The surface that this nanobody covered on phosphinothricin N-acetyltransferase from Suttonella combined a helix face of charged and small nonpolar side chains with neighboring loops and a strand near the C-terminus. Everything said here about structures and binding comes from computational prediction, not measurement.

Target sequence: MTYQIRSYQPEDAAAIAEIFAYYVCHTTISFAETAPDAAQTAALAEDIRALSPYFVAELEGEVMGYAYAKPWGKMAGFARTYESTIYLRHSRDKALCKGMGEALYKALIEGIAAQSKVRSLYGVVVADNLPSHRLHEKLGFTKAAVLTDIGYKQGQWLDLWYWRYDFY

Starting nanobody: QVQLQESGGGLVQAGGSLRLSCAASGNISSIFGMGWYRQAPGKEREFVAGIGDTSTFYADSVKGRFTISRDNAKNTVYLQMNSLKPEDTAVYYCAARVDGVSGNYWGQGTQVTVSS

Backbone model:
């Protein structure tokens, strides 16, 4: 028994909102202060899907994680540089979901390569998120930059590491 | 290291078919995605089709005409190209993405020429 990677469907938005809300409310992993609800999540997903693949991991009908990307910024010069987003359900069964983050990220990399002329993909990771650093390293990302004291949450200043994957 | 060897290119009339093969050797256990790109003279190399563990992907220009498939026992990926058009003329390159390395390993390429 194992998870399946598939494209996002609008019905997934509620589960995705729930997954993200944990990280917003209980961690420093996301710098967001408030989490979008299901309707806001669905609306954002439509904007994202216009530009990027959007994958979910599903186990026995339940969404266990999601991944997508978007252009680094609004200006036309950023169109070939993307930033990834990947989150796994906090309460997931770790044994049944082993390797799921890797599987989601690999699907995203393949999907971006297929849909765009994107040259580089960045993952932006808070310094103390060790599992995420290990995942980026395993997939062949290299550390491109560190910005110290760039975020503030839960009474502490936070560093961001920028991991880069080059398609060519 | 991974080595990729393409075969199956050639000259075909518009409307015809060709099947490309790409055999992988070396550290094949680290491959997590394979695919085909093509490059016409004076243009950037562009994606054609890809195959990962659970998904296949196609460029819009080839959807419905090209099919990618894999024979894991032979470590070989195939591209079945049907309903070929003159604009499909290019050098076709096999590509592999591997754990721990950004970017692709590339084959040497095989020429496909579609005459009208």
């Amino acid at each position: 028994m194992t998870y399946q990677i598939r494209s996002y469907q609008p019905e997934d938005a509620a589960a995705i909102a729930e997954i993200f809300a944990y990280y917003v409310c209980h961690t420093t992993i996301s710098f967001a202060e408030t989490a979008p609800d299901a309707a806001q999540t669905a609306a954002l997903a439509e904007d994202i899907r216009a530009l990027s693949p959007y994958f979910v991991a599903e186990l026995e009908g339940e969404v266990m994680g999601y991944a997508y990307a978007k252009p680094w910024g609004k200006m036309a010069g950023f169109a070939r540089t993307y930033e990834s987003t990947i989150y796994l359900r906090h309460s997931r069964d770790k044994a049944l979901c082993k390797g799921m983050g890797e599987a989601l990220y690999k699907a995203l990399i393949e999907g971006i390569a297929a849909q765009s002329k994107v040259r580089s993909l960045y993952g932006v990771v808070v310094a103390d998120n060790l599992p995420s650093h290990r995942l980026h390293e395993k997939l062949g990302f290299t550390k491109a930059a560190v910005l110290t004291d760039i975020g503030y949450k839960q009474g502490q200043w936070l560093d961001l590491w920028y991991w880069r994957y080059d398609f060519y | 290291q991974v080595q990729l060897q393409e075969s199956g290119g050639g000259l075909v009339q518009a409307g015809g078919s060709l099947r490309l093969s790409c055999a992988a050797s070396g550290n094949i256990s680290s491959i997590f995605g394979m695919g085909w790109y093509r490059q016409a003279p004076g243009k950037e190399r562009e994606f054609v089709a890809g195959i990962g563990d659970t998904s296949t992907f196609y460029a819009d220009s080839v959807k419905g005409r090209f099919t990618i498939s894999r024979d894991n026992a032979k470590n070989t990926v195939y591209l079945q190209m049907n309903s070929l058009k003159p604009e499909d003329t290019a050098v076709y390159y096999c590509a592999a993405r591997v754990d721990g390395v950004s970017g692709n390993y590339w084959g040497q390429g095989t020429q496909v020429t579609v005459s009208s």

Residues are numbered sequentially along each chain, not by an antibody scheme. Each round was compared with the working design, the best one up to that point.

In round 1, D99L/S102L ranked lower than the start. In CDR3, D99 had formed a salt bridge with target K106, despite lying near the like-charged E102. Binder S102 had hydrogen-bonded to the backbone of target G140 and D166 while resting against Y165 and D166. Leucine side chains can make neither kind of polar bond, and the variant could not be placed reliably. Either replacement may have been responsible.

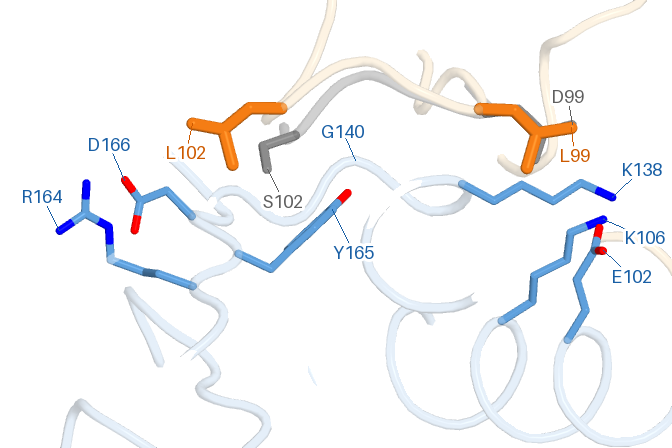
D99L/S102L near target E102, K106, G140, Y165 and D166, with old side chains gray, new ones orange and target residues blue. Each close-up shows one of several predicted models, with close polar atoms joined by dashes; the text goes by what most predictions agree on, which may be fewer bonds.

G100I, in round 2, was disfavored by the calculation. This CDR3 glycine had made a backbone-to-backbone hydrogen bond with target K138, and with isoleucine no dependable complex emerged. A branched side chain may have crowded that close approach or restricted the loop's shape.

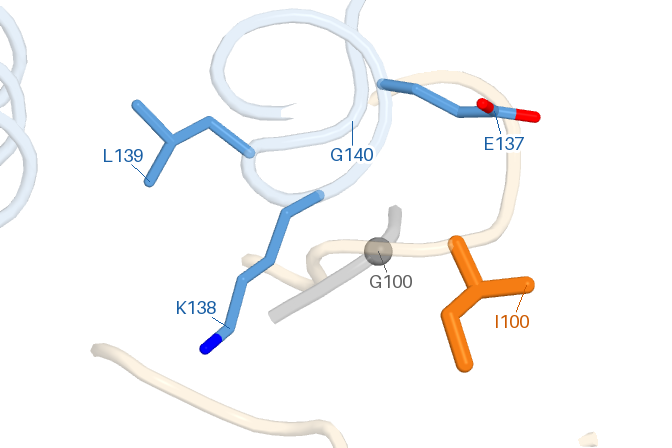
G100I beside target E137, K138, L139 and G140.

Round 3 tried F57V, which scored below the working design. The CDR2 phenylalanine had lain across target F55, E110, G111 and A114, where glycine and alanine leave room for a broad ring. Valine was probably too small to cover that patch, and the binding mode became uncertain.

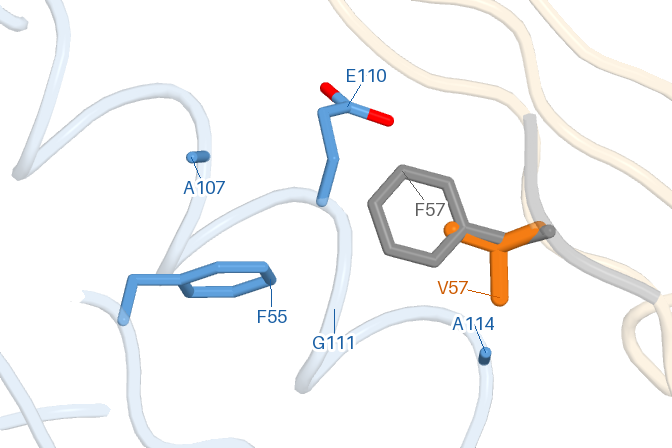
F57V with target F55, E110, G111 and A114.

With F57L in round 4, the nanobody was expected to be a weaker binder. Leucine is larger than valine, yet it too gave no trustworthy pose, suggesting that the patch needed a flat aromatic face as well as hydrophobicity.

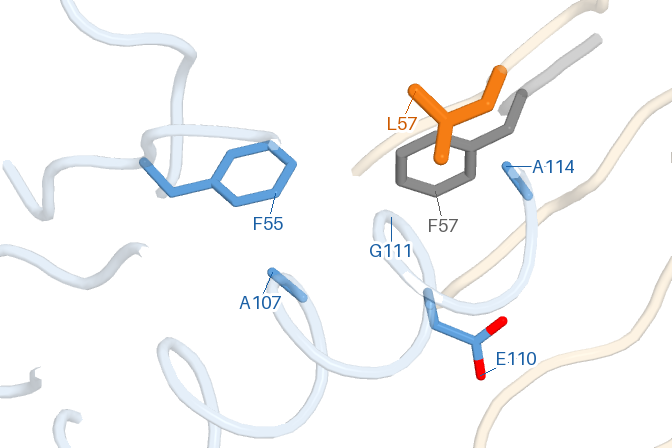
F57L with target F55, E110, G111 and A114.

Round 5 brought F32L, and it ranked lower. In CDR1, F32 had leaned on target K106, whose long hydrocarbon stem suits a ring. Leucine presumably covered it less well, and the model no longer settled on an arrangement.

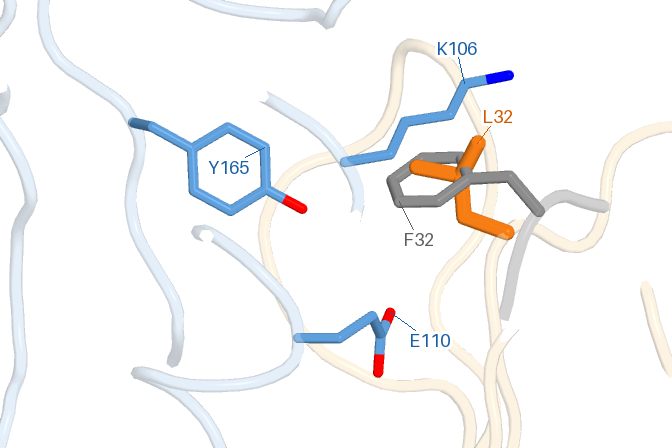
F32L near target K106, E110 and Y165.

S55L, in round 6, scored far above the start and became the working design. The CDR2 serine had no consistent partner, whereas leucine reached target F55, probably extending the hydrophobic patch around binder F57. The framework residue E44 also switched its salt bridge from target R80 to K117.

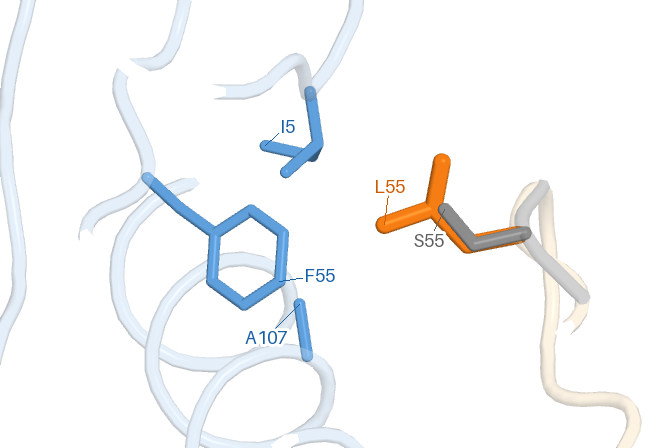
S55L among target I5, F55 and A107.

In round 7, the calculation strongly disfavored R97T. This CDR3 arginine had lain against target I109, E110 and Y165, forming a salt bridge with E110 and a hydrogen bond with Y165. Threonine has neither the reach nor the charge, which likely explains why the variant had no reliable placement.

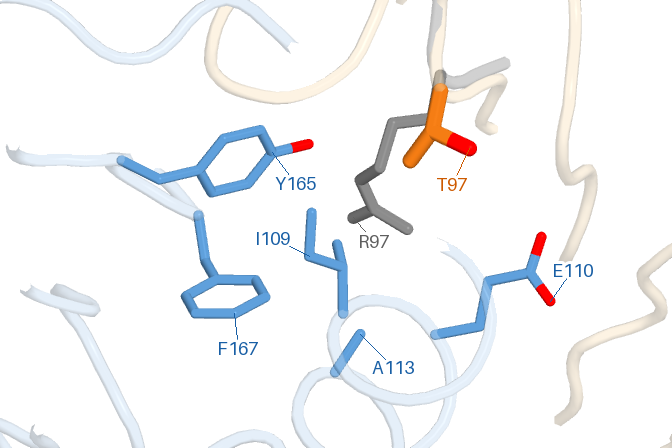
R97T facing target I109, E110, Y165 and F167.

Round 8 combined L55F/G100L and ranked far lower. Binder L55 had touched target F55, and binder G100 had bonded to the backbone of target K138, but the variant's pose was too uncertain to interpret. The isoleucine result made bulk at position 100 a suspect, though phenylalanine at binder position 55 was never tested alone.

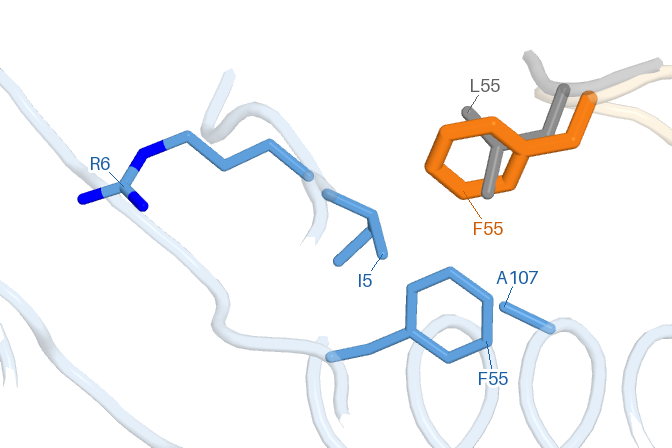
L55F near target I5, R6, F55 and A107.

F57Y, in round 9, ranked about level with the working design and was not kept. Tyrosine still covered target E110, G111 and A114 but lost contact with target F55, while binder E44 returned from target K117 to R80. Together with the valine and leucine results, this pointed to the ring as the important feature.

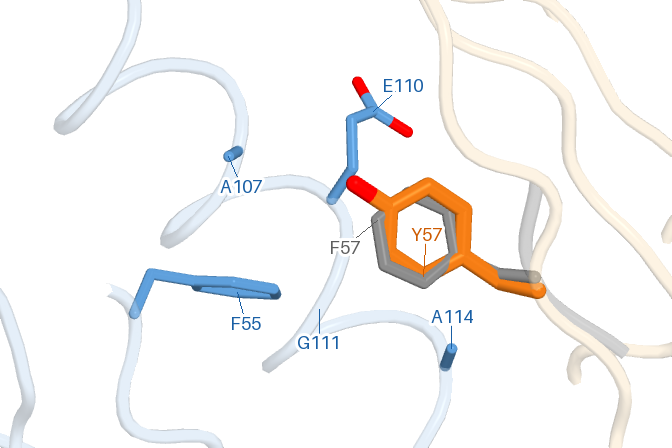
F57Y with target F55, E110, G111 and A114.

After G33S in round 10, the nanobody was expected to be a stronger binder, and the replacement was carried forward. The CDR1 glycine had only grazed target E110. Serine sat against it and made a hydrogen bond, a plausible gain from putting a small donor beside a carboxylate. Binder R97 also gained a hydrogen bond to the backbone of target F167, and binder E44 traded target K117 for R80.

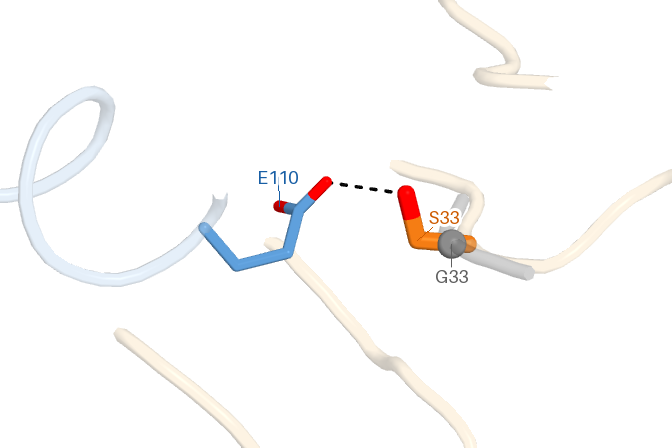
G33S next to target E110.

Round 11 tested S102P, which scored far below the working design. Serine's hydrogen bonds to the backbone of target G140 and D166 vanished, along with its contacts with Y165 and D166, leaving proline touching only G140. Proline has no hydroxyl or backbone NH and stiffens the loop, so it was probably ill suited to pairing with exposed backbone.

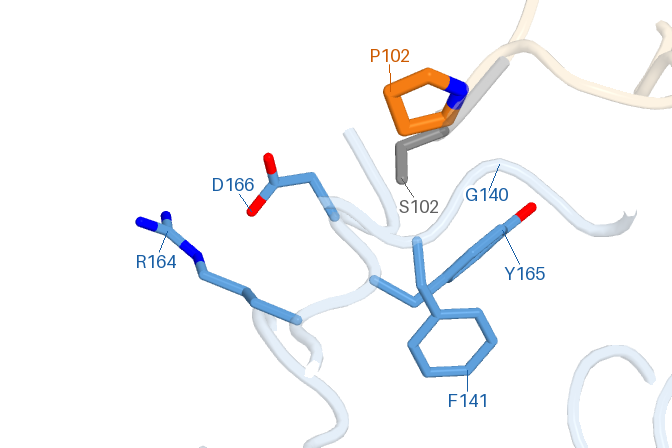
S102P near target G140, Y165 and D166.

R97D ranked far lower in round 12. Arginine had contacted target I109, paired with E110, and hydrogen-bonded to Y165 and the F167 backbone. With aspartate, the prediction gave no credible complex. As with threonine, the long positive side chain was gone, and a negative charge near target E110 may have added repulsion.

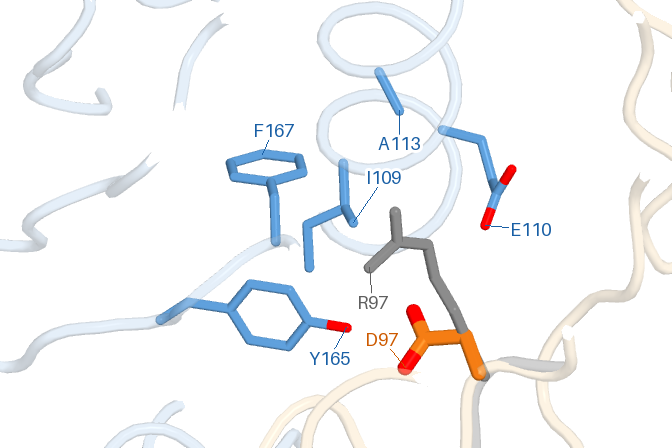
R97D, laid onto the earlier design's pose, with target I109, E110, Y165 and F167.

In round 13, G100A was disfavored by the calculation. Alanine kept the backbone bond to target K138, and binder G103 gained one to target Y165. However, binder E44 lost its salt bridge with target R80, and binder R97 lost its bond to target F167. The local contacts did not explain the drop, although the loop may have depended on backbone angles that glycine adopts most easily.

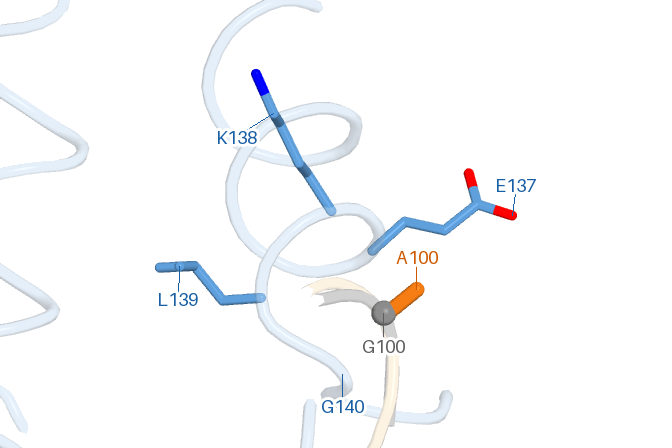
G100A beside target E137, K138, L139 and G140.

G52V/D99E, in round 14, ranked higher and became the working design. In CDR2, valine touched target K106 and E110, where glycine had made no lasting contact. Binder E99 kept the salt bridge with target K106 and also lay along its side chain, though it remained near E102. Elsewhere, binder L55 shifted from target F55 to I5, and binder G103 gained a backbone hydrogen bond to target Y165. Binder S33 lost its snug fit against target E110, and binder R97 lost its bond to target F167. This round alone could not divide the credit between the replacements.

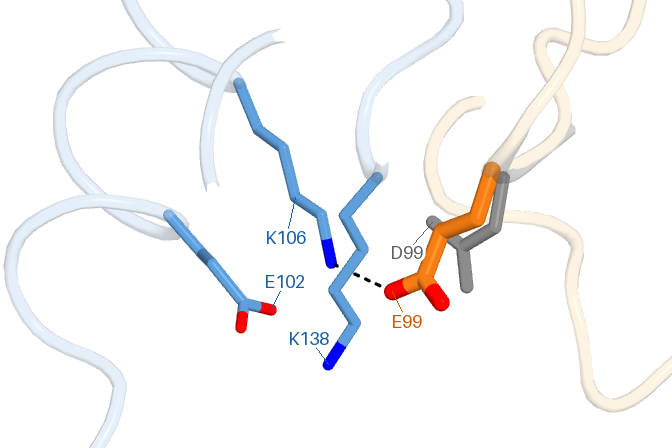
D99E near target E102, K106 and K138.

Round 15 introduced N104S, which scored about the same and was set aside. The CDR3 asparagine had only brushed target F167, whereas serine hydrogen-bonded to the backbone of F167 and Y168. Binder F47, R97 and W106 also gained contacts, with target E110, F167 and Y168 respectively. Against that, binder R97 lost its bond to target Y165, and binder S102 lost its G140 hydrogen bond and its contact with Y165. The gains and losses apparently cancelled.

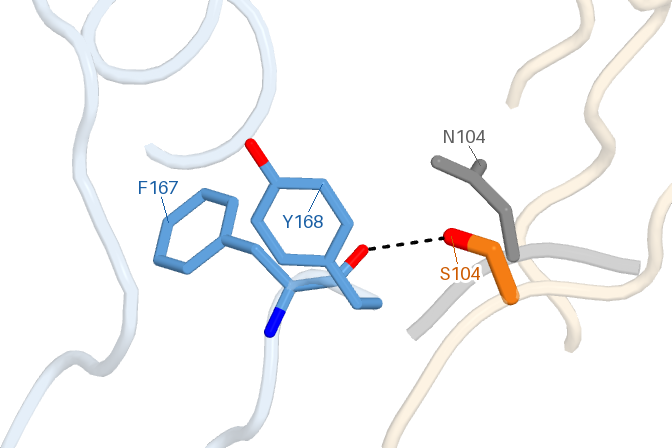
N104S beside target F167 and Y168.

With F32S in round 16, the design was expected to be a weaker binder. Serine scarcely reached target K106, binder E99 lost its salt bridge and contact with that lysine, and binder S33 lost its bond to target E110. New contacts from binder D53 to target K106 and from binder F47 to target E110 evidently did not compensate. Since leucine had also ranked lower, the ring may have helped hold the lysine in place.

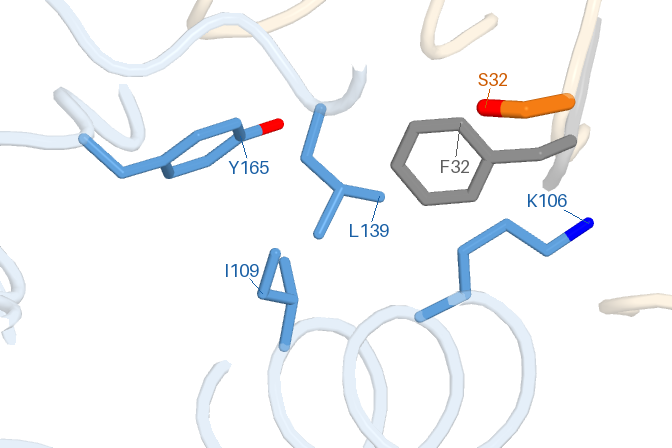
F32S near target K106, I109, L139 and Y165.

E99D, in round 17, left the ranking essentially unchanged, so glutamate stayed. Aspartate kept the salt bridge with target K106 and the proximity to E102 but no longer lay along the lysine, while binder F47 gained contact with target E110. Because this reversal retained binder V52, it suggested that G52V had supplied most of the gain in round 14.

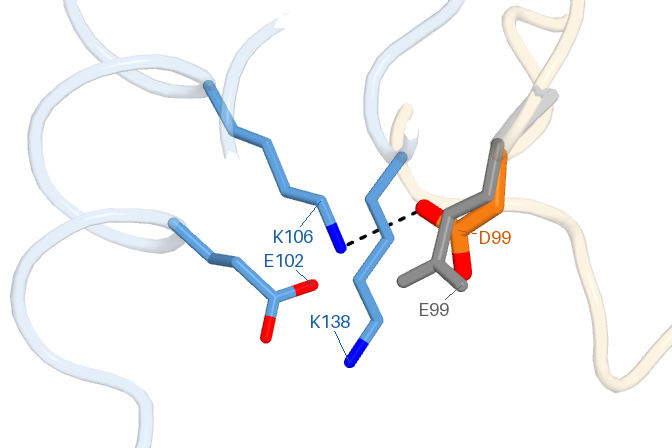
E99D near target E102, K106 and K138.

The best design overall carried G33S/G52V/S55L/D99E. It ranked far higher than the start, with a confidently predicted interface.

Its sequence: QVQLQESGGGLVQAGGSLRLSCAASGNISSIFSMGWYRQAPGKEREFVAGIVDTLTFYADSVKGRFTISRDNAKNTVYLQMNSLKPEDTAVYYCAARVEGVSGNYWGQGTQVTVSS

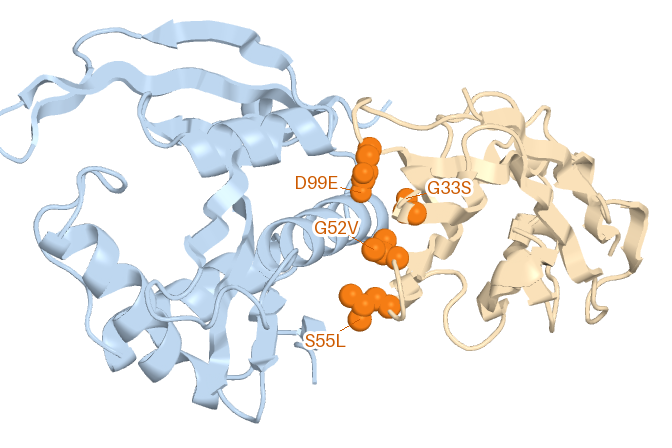
The final complex, with the target pale blue, the binder pale orange and side chains that differ from the start as orange spheres.

Against this target, the predictions favored surrounding K106 and E110 on the helix. For target K106, that meant a ring at binder position 32 and probably an acid at 99, with aspartate and glutamate about equal. For target E110, it meant arginine at binder position 97 and a small hydrogen-bond donor at 33, while valine at 52 touched both target residues. The nonpolar patch of target I5, F55, G111 and A114 favored leucine at binder position 55 and phenylalanine or tyrosine at 57. In CDR3, glycine at 100 and serine at 102 were preferred for meeting the target backbone at K138, G140 and D166. The calculations argued against giving up the rings at binder positions 32 and 57, shortening or reversing the positive side chain at 97, adding a side chain at 100, and placing proline at 102.